The target is an ABC transporter from Comamonas, possibly a single domain of it.

Target sequence: MHKQHEHHVQPEMAWTDLWPVNAPARATGWSETLPPGLCVVVDDTGDEAARWMPVLAGHALPTHGQVRCAGVCSQEDPQAYTDQVYWHNPRQPLHDREMSAQQWLQTLASHWPNWSDADCRQHCEGFALQTHLSKPLWHLSTGSLRKLGLVAALCSGARLTLIEEPIAGLDSDGIHYLCQALDALEDRLADPAQPPRWVLVAHWEPLPHVLWDEVLAFPLLPEADSAPQAGPGDLHRQQNLLFDENP

Starting binder sequence: GISITYLFWMGAKYVTTPEDFADLLKDLSKKHSSKEYEDFYDDNYETLKKLFKRMLEEHGLDTSIDFDEAVN

Predicted structure:
């Protein structure tokens, strides 16, 4: 028997034979093993991310297959899996929040052990959010809320960060800054001295000015003439505040 | 349609030498309009150089090899 601490098991982000909906008879699901880094997952239809991301985030169970992040399988230990995942889903807005944007970021900073305050200040400046930080969340425009959510995603330090609709609601300056920030984040993800992390961005094409460590495409799910089926959907709505999902 | 940027990154998975890198860019330039290729190249110039250098390092190649000389 090998002593566990004398052999380094390479951490992984991987899934095997994955289906978020009922699989066709004898069909093989989606399998990937990702090295740490920045990955774009191309959504050709614009509809596939919504069906796949809840399963990758551990917020919905796959109908088939398994997903594992850094030694934790989502079906075997759902809480431990979701504790590793920051999921930026702008379809889940931060409505009805009286806390300020600054307070919201501080709450996340206290929750995520690897949160970067320095990055948070930098990204708030890059998205020009400084004058909005003292405002309650309900005062912020949709675009400012999306930028704020992106700041949190970029700063969380989560083992797995999932970003959907990265440029939705952003002006050209915001899109340009986001690409710059993702490229800078990739430098850290690629550093072998850093703890391994995975950042997956769902978009219709790879964003420019960004070095992508991996490019994937969401598989197209079975054709419409099949029997009606329920996808996993948004079983666990995420407000981008984990304590709303966790407590 | 399929964007030139997507095709580049899909092909980049298989690039292991400066010649592979140059061939990928040449293939893209032949399959797309001059404007589309020039826009892609100009928009991503610094990223392409960064990837080229990382490829050299990953494969134990001479890191002094110049990107512009290899691909132009």
């Amino acid at each position: 028997m090998h002593k566990q601490h004398e052999h380094h098991v390479q951490p992984e982000m991987a899934w095997t034979d994955l289906w978020p909906v009922n699989a066709p008879a004898r069909a093989t699901g989606w399998s990937e093993t990702l090295p740490p880094g920045l990955c774009v997952v191309v959504d050709d239809t614009g509809d596939e991310a919504a069906r796949w991301m809840p399963v990758l985030a551990g917020h919905a169970l796959p109908t088939h297959g398994q997903v594992r992040c850094a030694g934790v399988c989502s079906q075997e230990d759902p809480q431990a899996y979701t504790d590793q995942v920051y999921w930026h889903n702008p379809r889940q807005p931060l409505h009805d929040r009286e806390m300020s944007a600054q307070q919201w970021l501080q709450t996340l900073a206290s929750h995520w052990p690897n949160w970067s305050d320095a990055d948070c200040r930098q990204h708030c400046e890059g998205f020009a959010l400084q004058t909005h930080l003292s405002k309650p969340l309900w005062h912020l425009s949709t675009g400012s809320l999306r930028k704020l959510g992106l700041v949190a995603a970029l700063c969380s330090g989560a083992r797995l960060t999932l970003i959907e609709e990265p440029i939705a609601g952003l002006d050209s300056d915001g899109i340009h800054y986001l690409c710059q920030a993702l490229d800078a984040l990739e430098d850290r993800l690629a550093d072998p001295a850093q703890p391994p992390r995975w950042v997956l961005v769902a978009h219709w094409e790879p964003l420019p000015h960004v070095l992508w460590d991996e490019v994937l495409a969401f598989p197209l799910l079975p054709e419409a003439d099949s029997a009606p089926q329920a996808g996993p959907g948004d079983l666990h709505r995420q407000q981008n505040l984990l304590f709303d999902e966790n407590p | 349609g399929i964007s030139i940027t997507y095709l580049f990154w899909m092909g980049a998975k298989y690039v292991t030498t400066p010649e592979d890198f140059a061939d990928l860019l040449k293939d893209l330039s032949k399959k797309h309009s001059s404007k589309e290729y020039e826009d892609f190249y100009d928009d991503n110039y610094e990223t392409l150089k960064k990837l080229f250098k990382r490829m050299l390092e990953e494969h134990g190649l001479d890191t002094s090899i110049d990107f512009d000389e290899a691909v132009n």

All structures and binding outcomes described here are predicted by computation rather than measured.

The first step replaces M with I at position 10 of the binder. This variant is predicted to bind the target less avidly than the template, meaning the best design so far, here the starting binder. Both side chains rest against target V215 from the first helix, but binder R54 loses its salt bridge to target D213. The branched isoleucine may shift the fit a little, and the replacement is dropped.

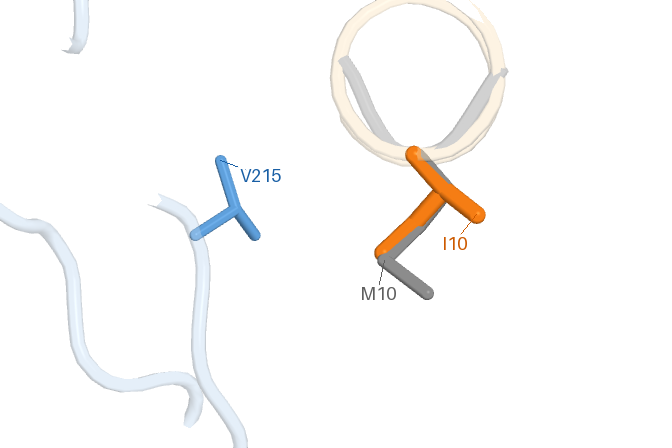
M to I at binder position 10 beside target V215, with the old side chain gray, the new one orange and the target blue. Only one of the repeated predictions is pictured each time, with dashes for its possible hydrogen bonds; some don't hold up in repeat predictions, and the text doesn't count them.

Next, K to F at position 50 is examined. Predicted binding is greatly diminished by it. In the template, K50 reaches from the third helix to form salt bridges with target D183, E186 and D187, and also touches target L211. The variant yields no reliable pose, plausibly because an uncharged ring cannot pair with these acids.

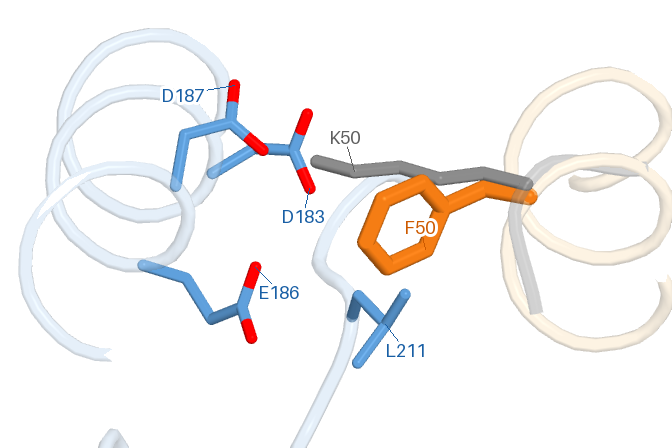
K to F at position 50, overlaid on the earlier pose near target D183, E186, D187 and L211.

After K to Y at position 50 and L to V at position 51, computed affinity stands far below that of the template. No dependable complex emerges. Tyrosine lacks the charge for the salt bridges, and valine shortens a side chain that lies against target L211, so either could contribute.

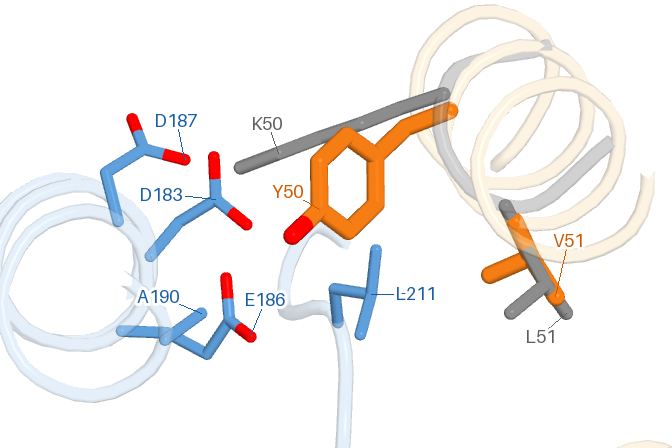
K to Y at position 50 and L to V at position 51, overlaid near target D183, E186, D187 and L211.

Combining W to H at position 9 with L to A at position 51 is predicted to be a strongly affinity-reducing change. Binder W9, in the first helix, spans target P206, L211, W212 and V215, and binder L51 also meets L211. Both replacements remove nonpolar surface, which may explain why the variant cannot be placed with confidence.

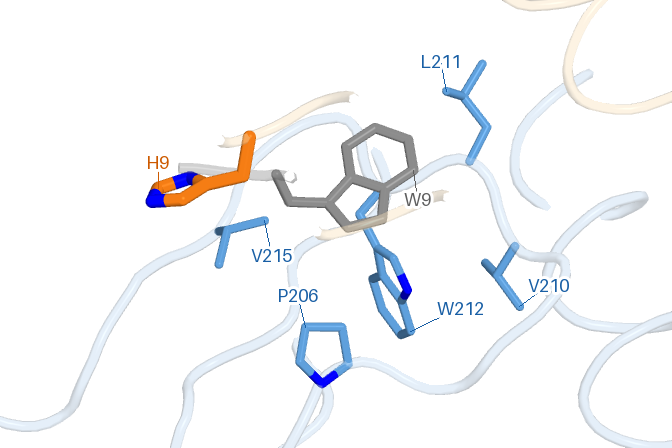
W to H at position 9, with target P206, L211, W212 and V215.

From what the model says, W to E at position 9 together with Y to G at position 14 likely diminishes binding sharply. The pose is again uncertain. Glutamate brings a charge to the nonpolar patch that tryptophan covers. Binder Y14 has no consistent target contact, but glycine could destabilize its helix, so the loss cannot be assigned to one replacement.

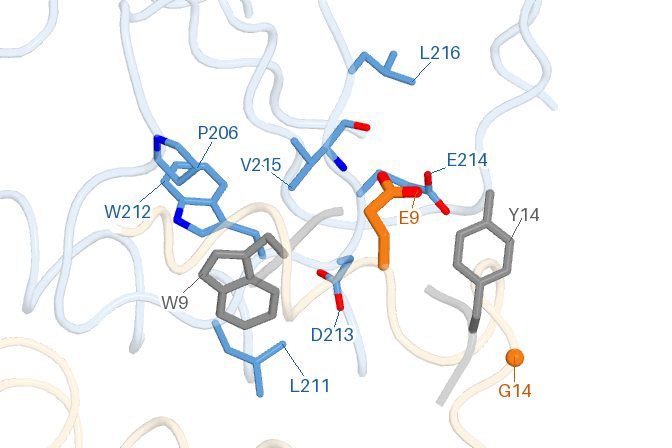
W to E at position 9 and Y to G at position 14, overlaid near target P206, L211, W212 and V215.

The variant with D to A at position 43 and R to N at position 54 is expected to bind far less avidly than the template. Both sites lie in the third helix. Binder D43 hydrogen-bonds through its backbone to target H209, while R54 pairs with target E186, D187 and D213 and touches L211. No credible pose remains. Since alanine keeps its backbone, the missing arginine charge is the likelier cause.

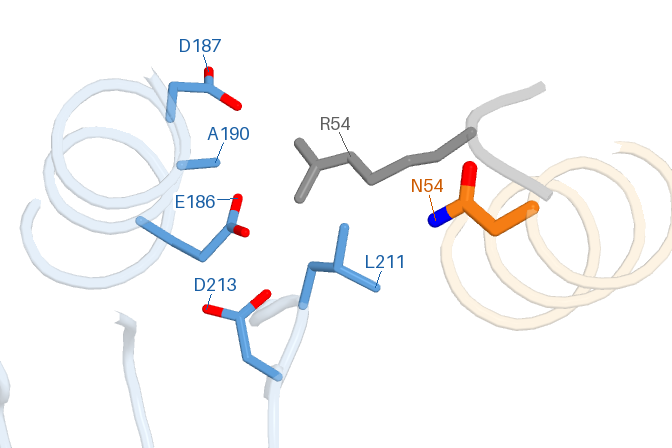
R to N at position 54, with target E186, D187, L211 and D213.

The next step examines S to Q at position 3 with R to H at position 54. Modelled binding is severely diminished. Binder S3, in the loop before the first helix, hydrogen-bonds to target E205 in the template, but the variant has no trustworthy pose. Histidine, short and mostly neutral, is probably a poor substitute for arginine among acids, though glutamine may also play a part.

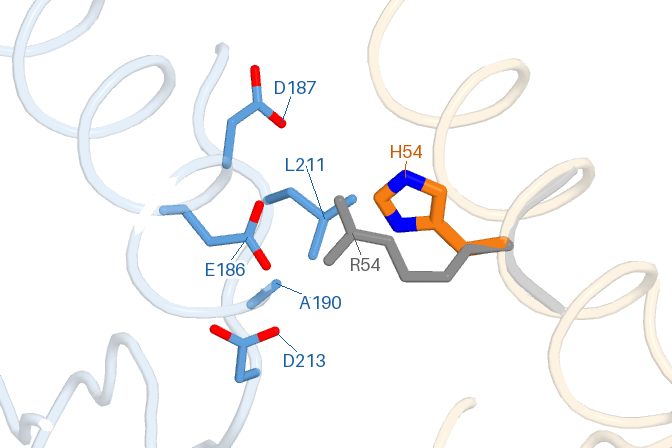
R to H at position 54, with target E186, D187, L211 and D213.

Predicted affinity after K to M at position 50 stands far below that of the template. The model finds no convincing arrangement. Methionine is long and flexible like lysine and could in principle still reach target L211, so this single replacement points to the positive charge as the essential feature.

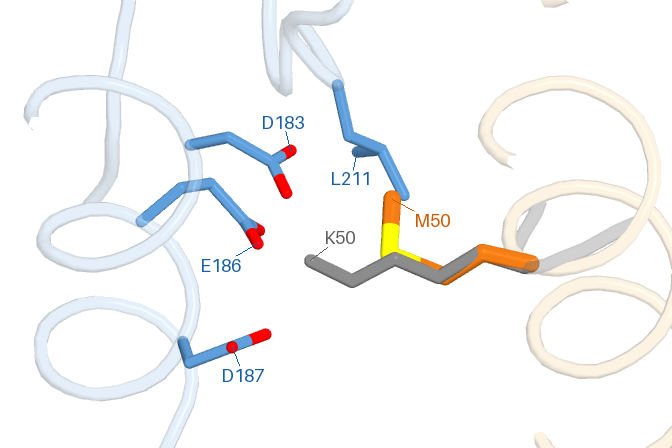
K to M at position 50, overlaid near target D183, E186, D187 and L211.

In the modelled complex, K to Q at position 13 is an affinity-reducing change. From the first helix, K13 lies along target V215 and hydrogen-bonds to its backbone, whereas Q13 only grazes that residue. The shorter, neutral side chain appears unable to hold on to this target strand.

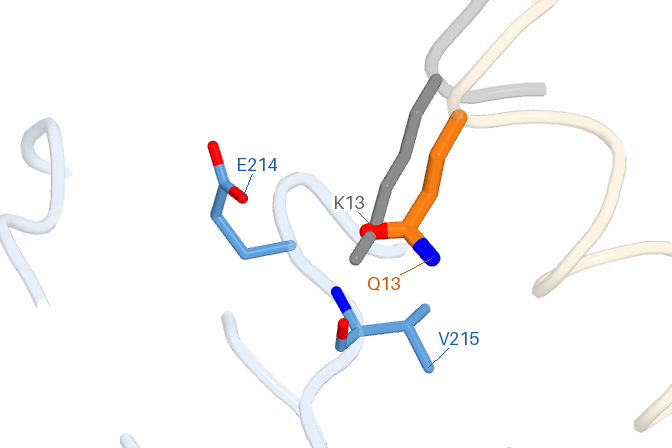
K to Q at position 13, with target E214 and V215.

According to the model, D to N at position 43 with R to Q at position 54 likely diminishes binding by a wide margin. No pose is well supported. Asparagine should still allow the backbone bond to target H209, but glutamine cannot form arginine's salt bridges, which again casts suspicion on position 54. The starting binder remains the template.

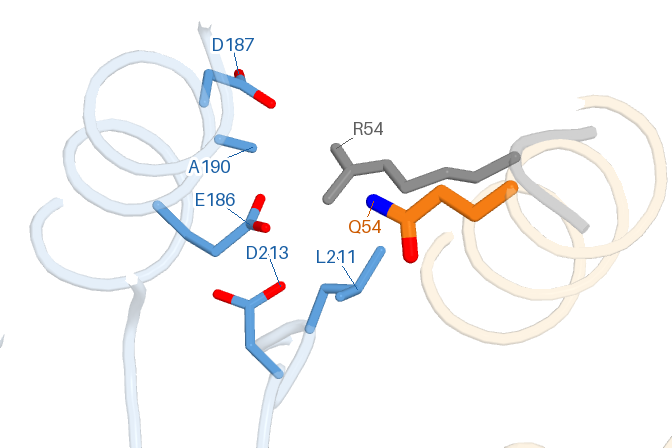
D to N at position 43 and R to Q at position 54, with the latter overlaid near target E186, D187 and D213.

The variant with T to A at position 47 is predicted to bind much more avidly than the template. Threonine here, in the third helix, touches target L211, while alanine meets V210 instead. Binder D43 gains a backbone-to-backbone hydrogen bond with target H209, and binder K50 gains a bond to the backbone of target D183, although binder W9 loses contact with target P206. The smaller, helix-favoring residue may let the helix settle closer to the target loop. This variant becomes the template.

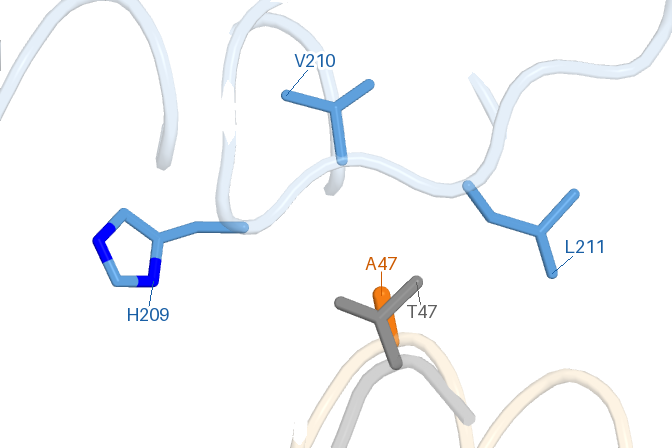
T to A at position 47, with target H209, V210 and L211.

Here R to L at position 54 is examined. Computed binding is heavily diminished by it, and the pose becomes unreliable. Leucine offers nothing to target E186, D187 and D213, the partners of the arginine. Made alone, this replacement supports the inference that position 54 needs its charge.

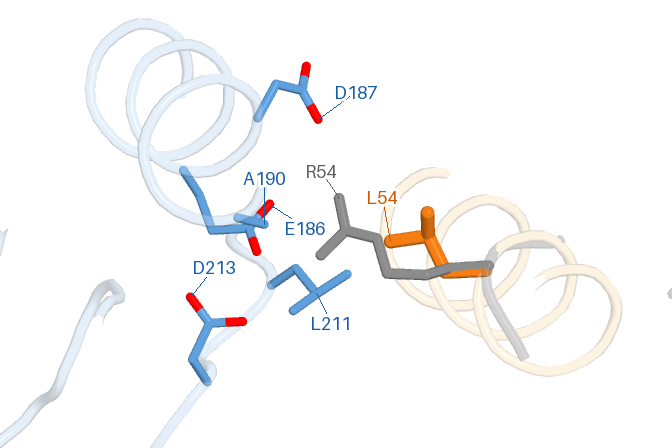
R to L at position 54, overlaid near target E186, D187 and D213.

After K to N at position 50 and L to I at position 51, expected affinity stands far below that of the template. The variant has no settled position on the target. Asparagine cannot reproduce lysine's salt bridges, which is probably enough to explain the result and leaves isoleucine's effect beside target L211 unknown.

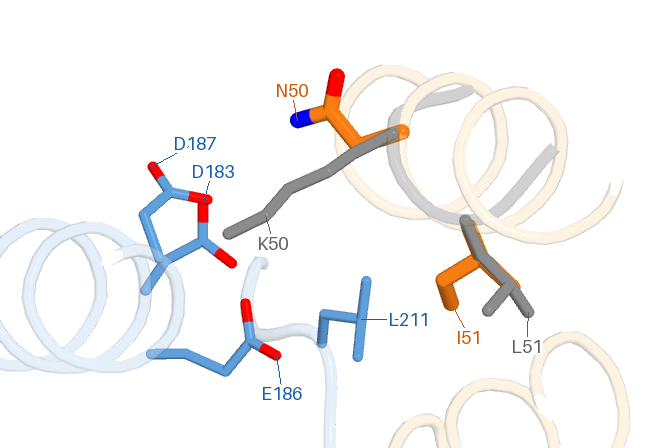
K to N at position 50 and L to I at position 51, overlaid near target D183, E186, D187 and L211.

I to Y at position 2 is predicted to be an affinity-enhancing change. Neither residue, in the binder's opening loop, touches the target consistently. Binder W9 regains its contact with target P206, but the contacts do not show how tyrosine brings this about. The replacement joins A47 in the template.

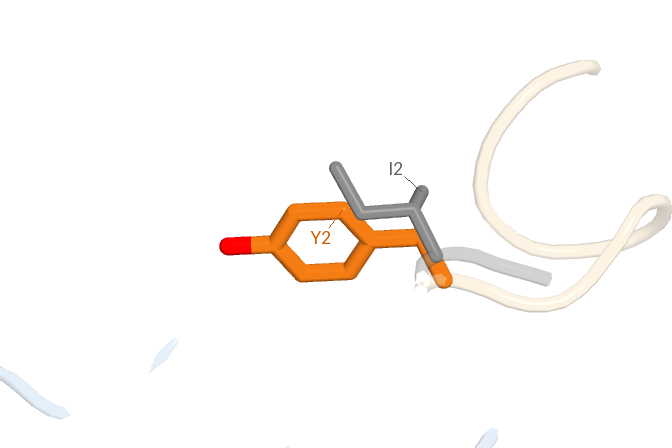
I to Y at position 2, with no target residue close enough to be drawn.

On this template, the model says that M to I at position 10 likely has little effect on binding. Isoleucine again takes over methionine's contact with target V215, this time with no loss elsewhere. Its earlier cost therefore seems to depend on the surrounding design. The template keeps methionine.

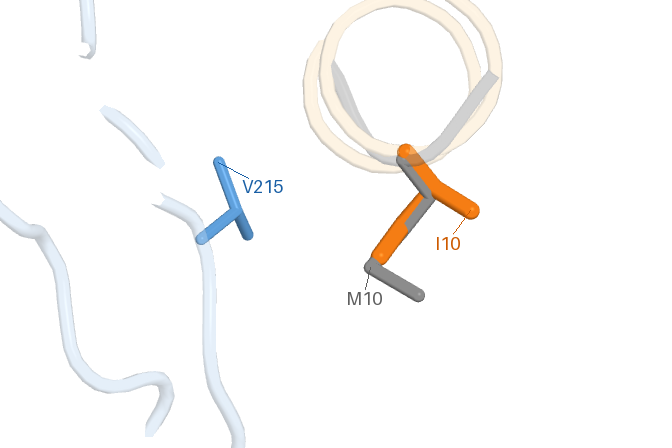
M to I at position 10, with target V215.

The variant with M to Y at position 10 and L to M at position 51 is predicted to bind more avidly than the template. Y10 retains the contact with target V215, and M51 that with target L211. Binder Y2 now reaches target A217 and binder Y6 adds target L216, while binder W9 leaves target P206 and binder K13 loses its bond to the target V215 backbone. The first helix may be shifting along the target strand, but neither replacement can be credited alone. Both are kept.

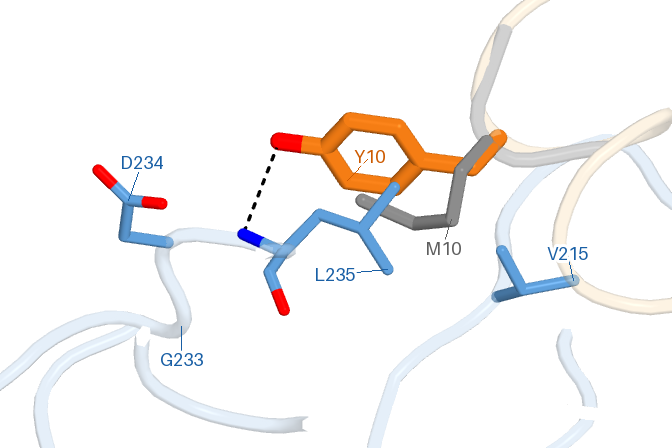
M to Y at position 10, with target V215, G233, D234 and L235.

The best design overall thus carries Y2, Y10, A47 and M51. Its modelled interface is confident, and it is predicted to bind far better than the starting binder.

Final binder sequence: GYSITYLFWYGAKYVTTPEDFADLLKDLSKKHSSKEYEDFYDDNYEALKKMFKRMLEEHGLDTSIDFDEAVN

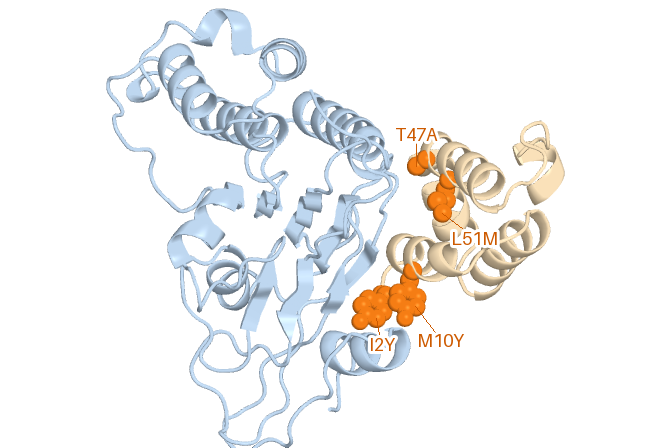
The whole final complex, with the target pale blue, the binder pale orange and the side chains that differ from the start as orange spheres.

For this target, the predictions favor long, positively charged side chains at binder positions 50 and 54, facing target D183, E186, D187 and D213. Every variant with a neutral residue at either site fares far worse. They also favor small alanine over threonine at position 47, against target V210, with binder D43 and N44 hydrogen-bonding to target H209. Leucine or methionine at position 51 covers target L211.

On the first helix, the favored design sets aromatic residues against nonpolar target surface: W9 on L211 and W212, Y6 on V42, P206, V215 and L216, and Y10 on V215. Nearby, binder Y2 meets target A217 and binder T5 meets target P206. Lysine is preferred to glutamine at position 13, and in the final model it forms a salt bridge with target E214. Polar residues at position 9 and smaller ones at position 51 look best avoided, though these are tested only alongside other replacements.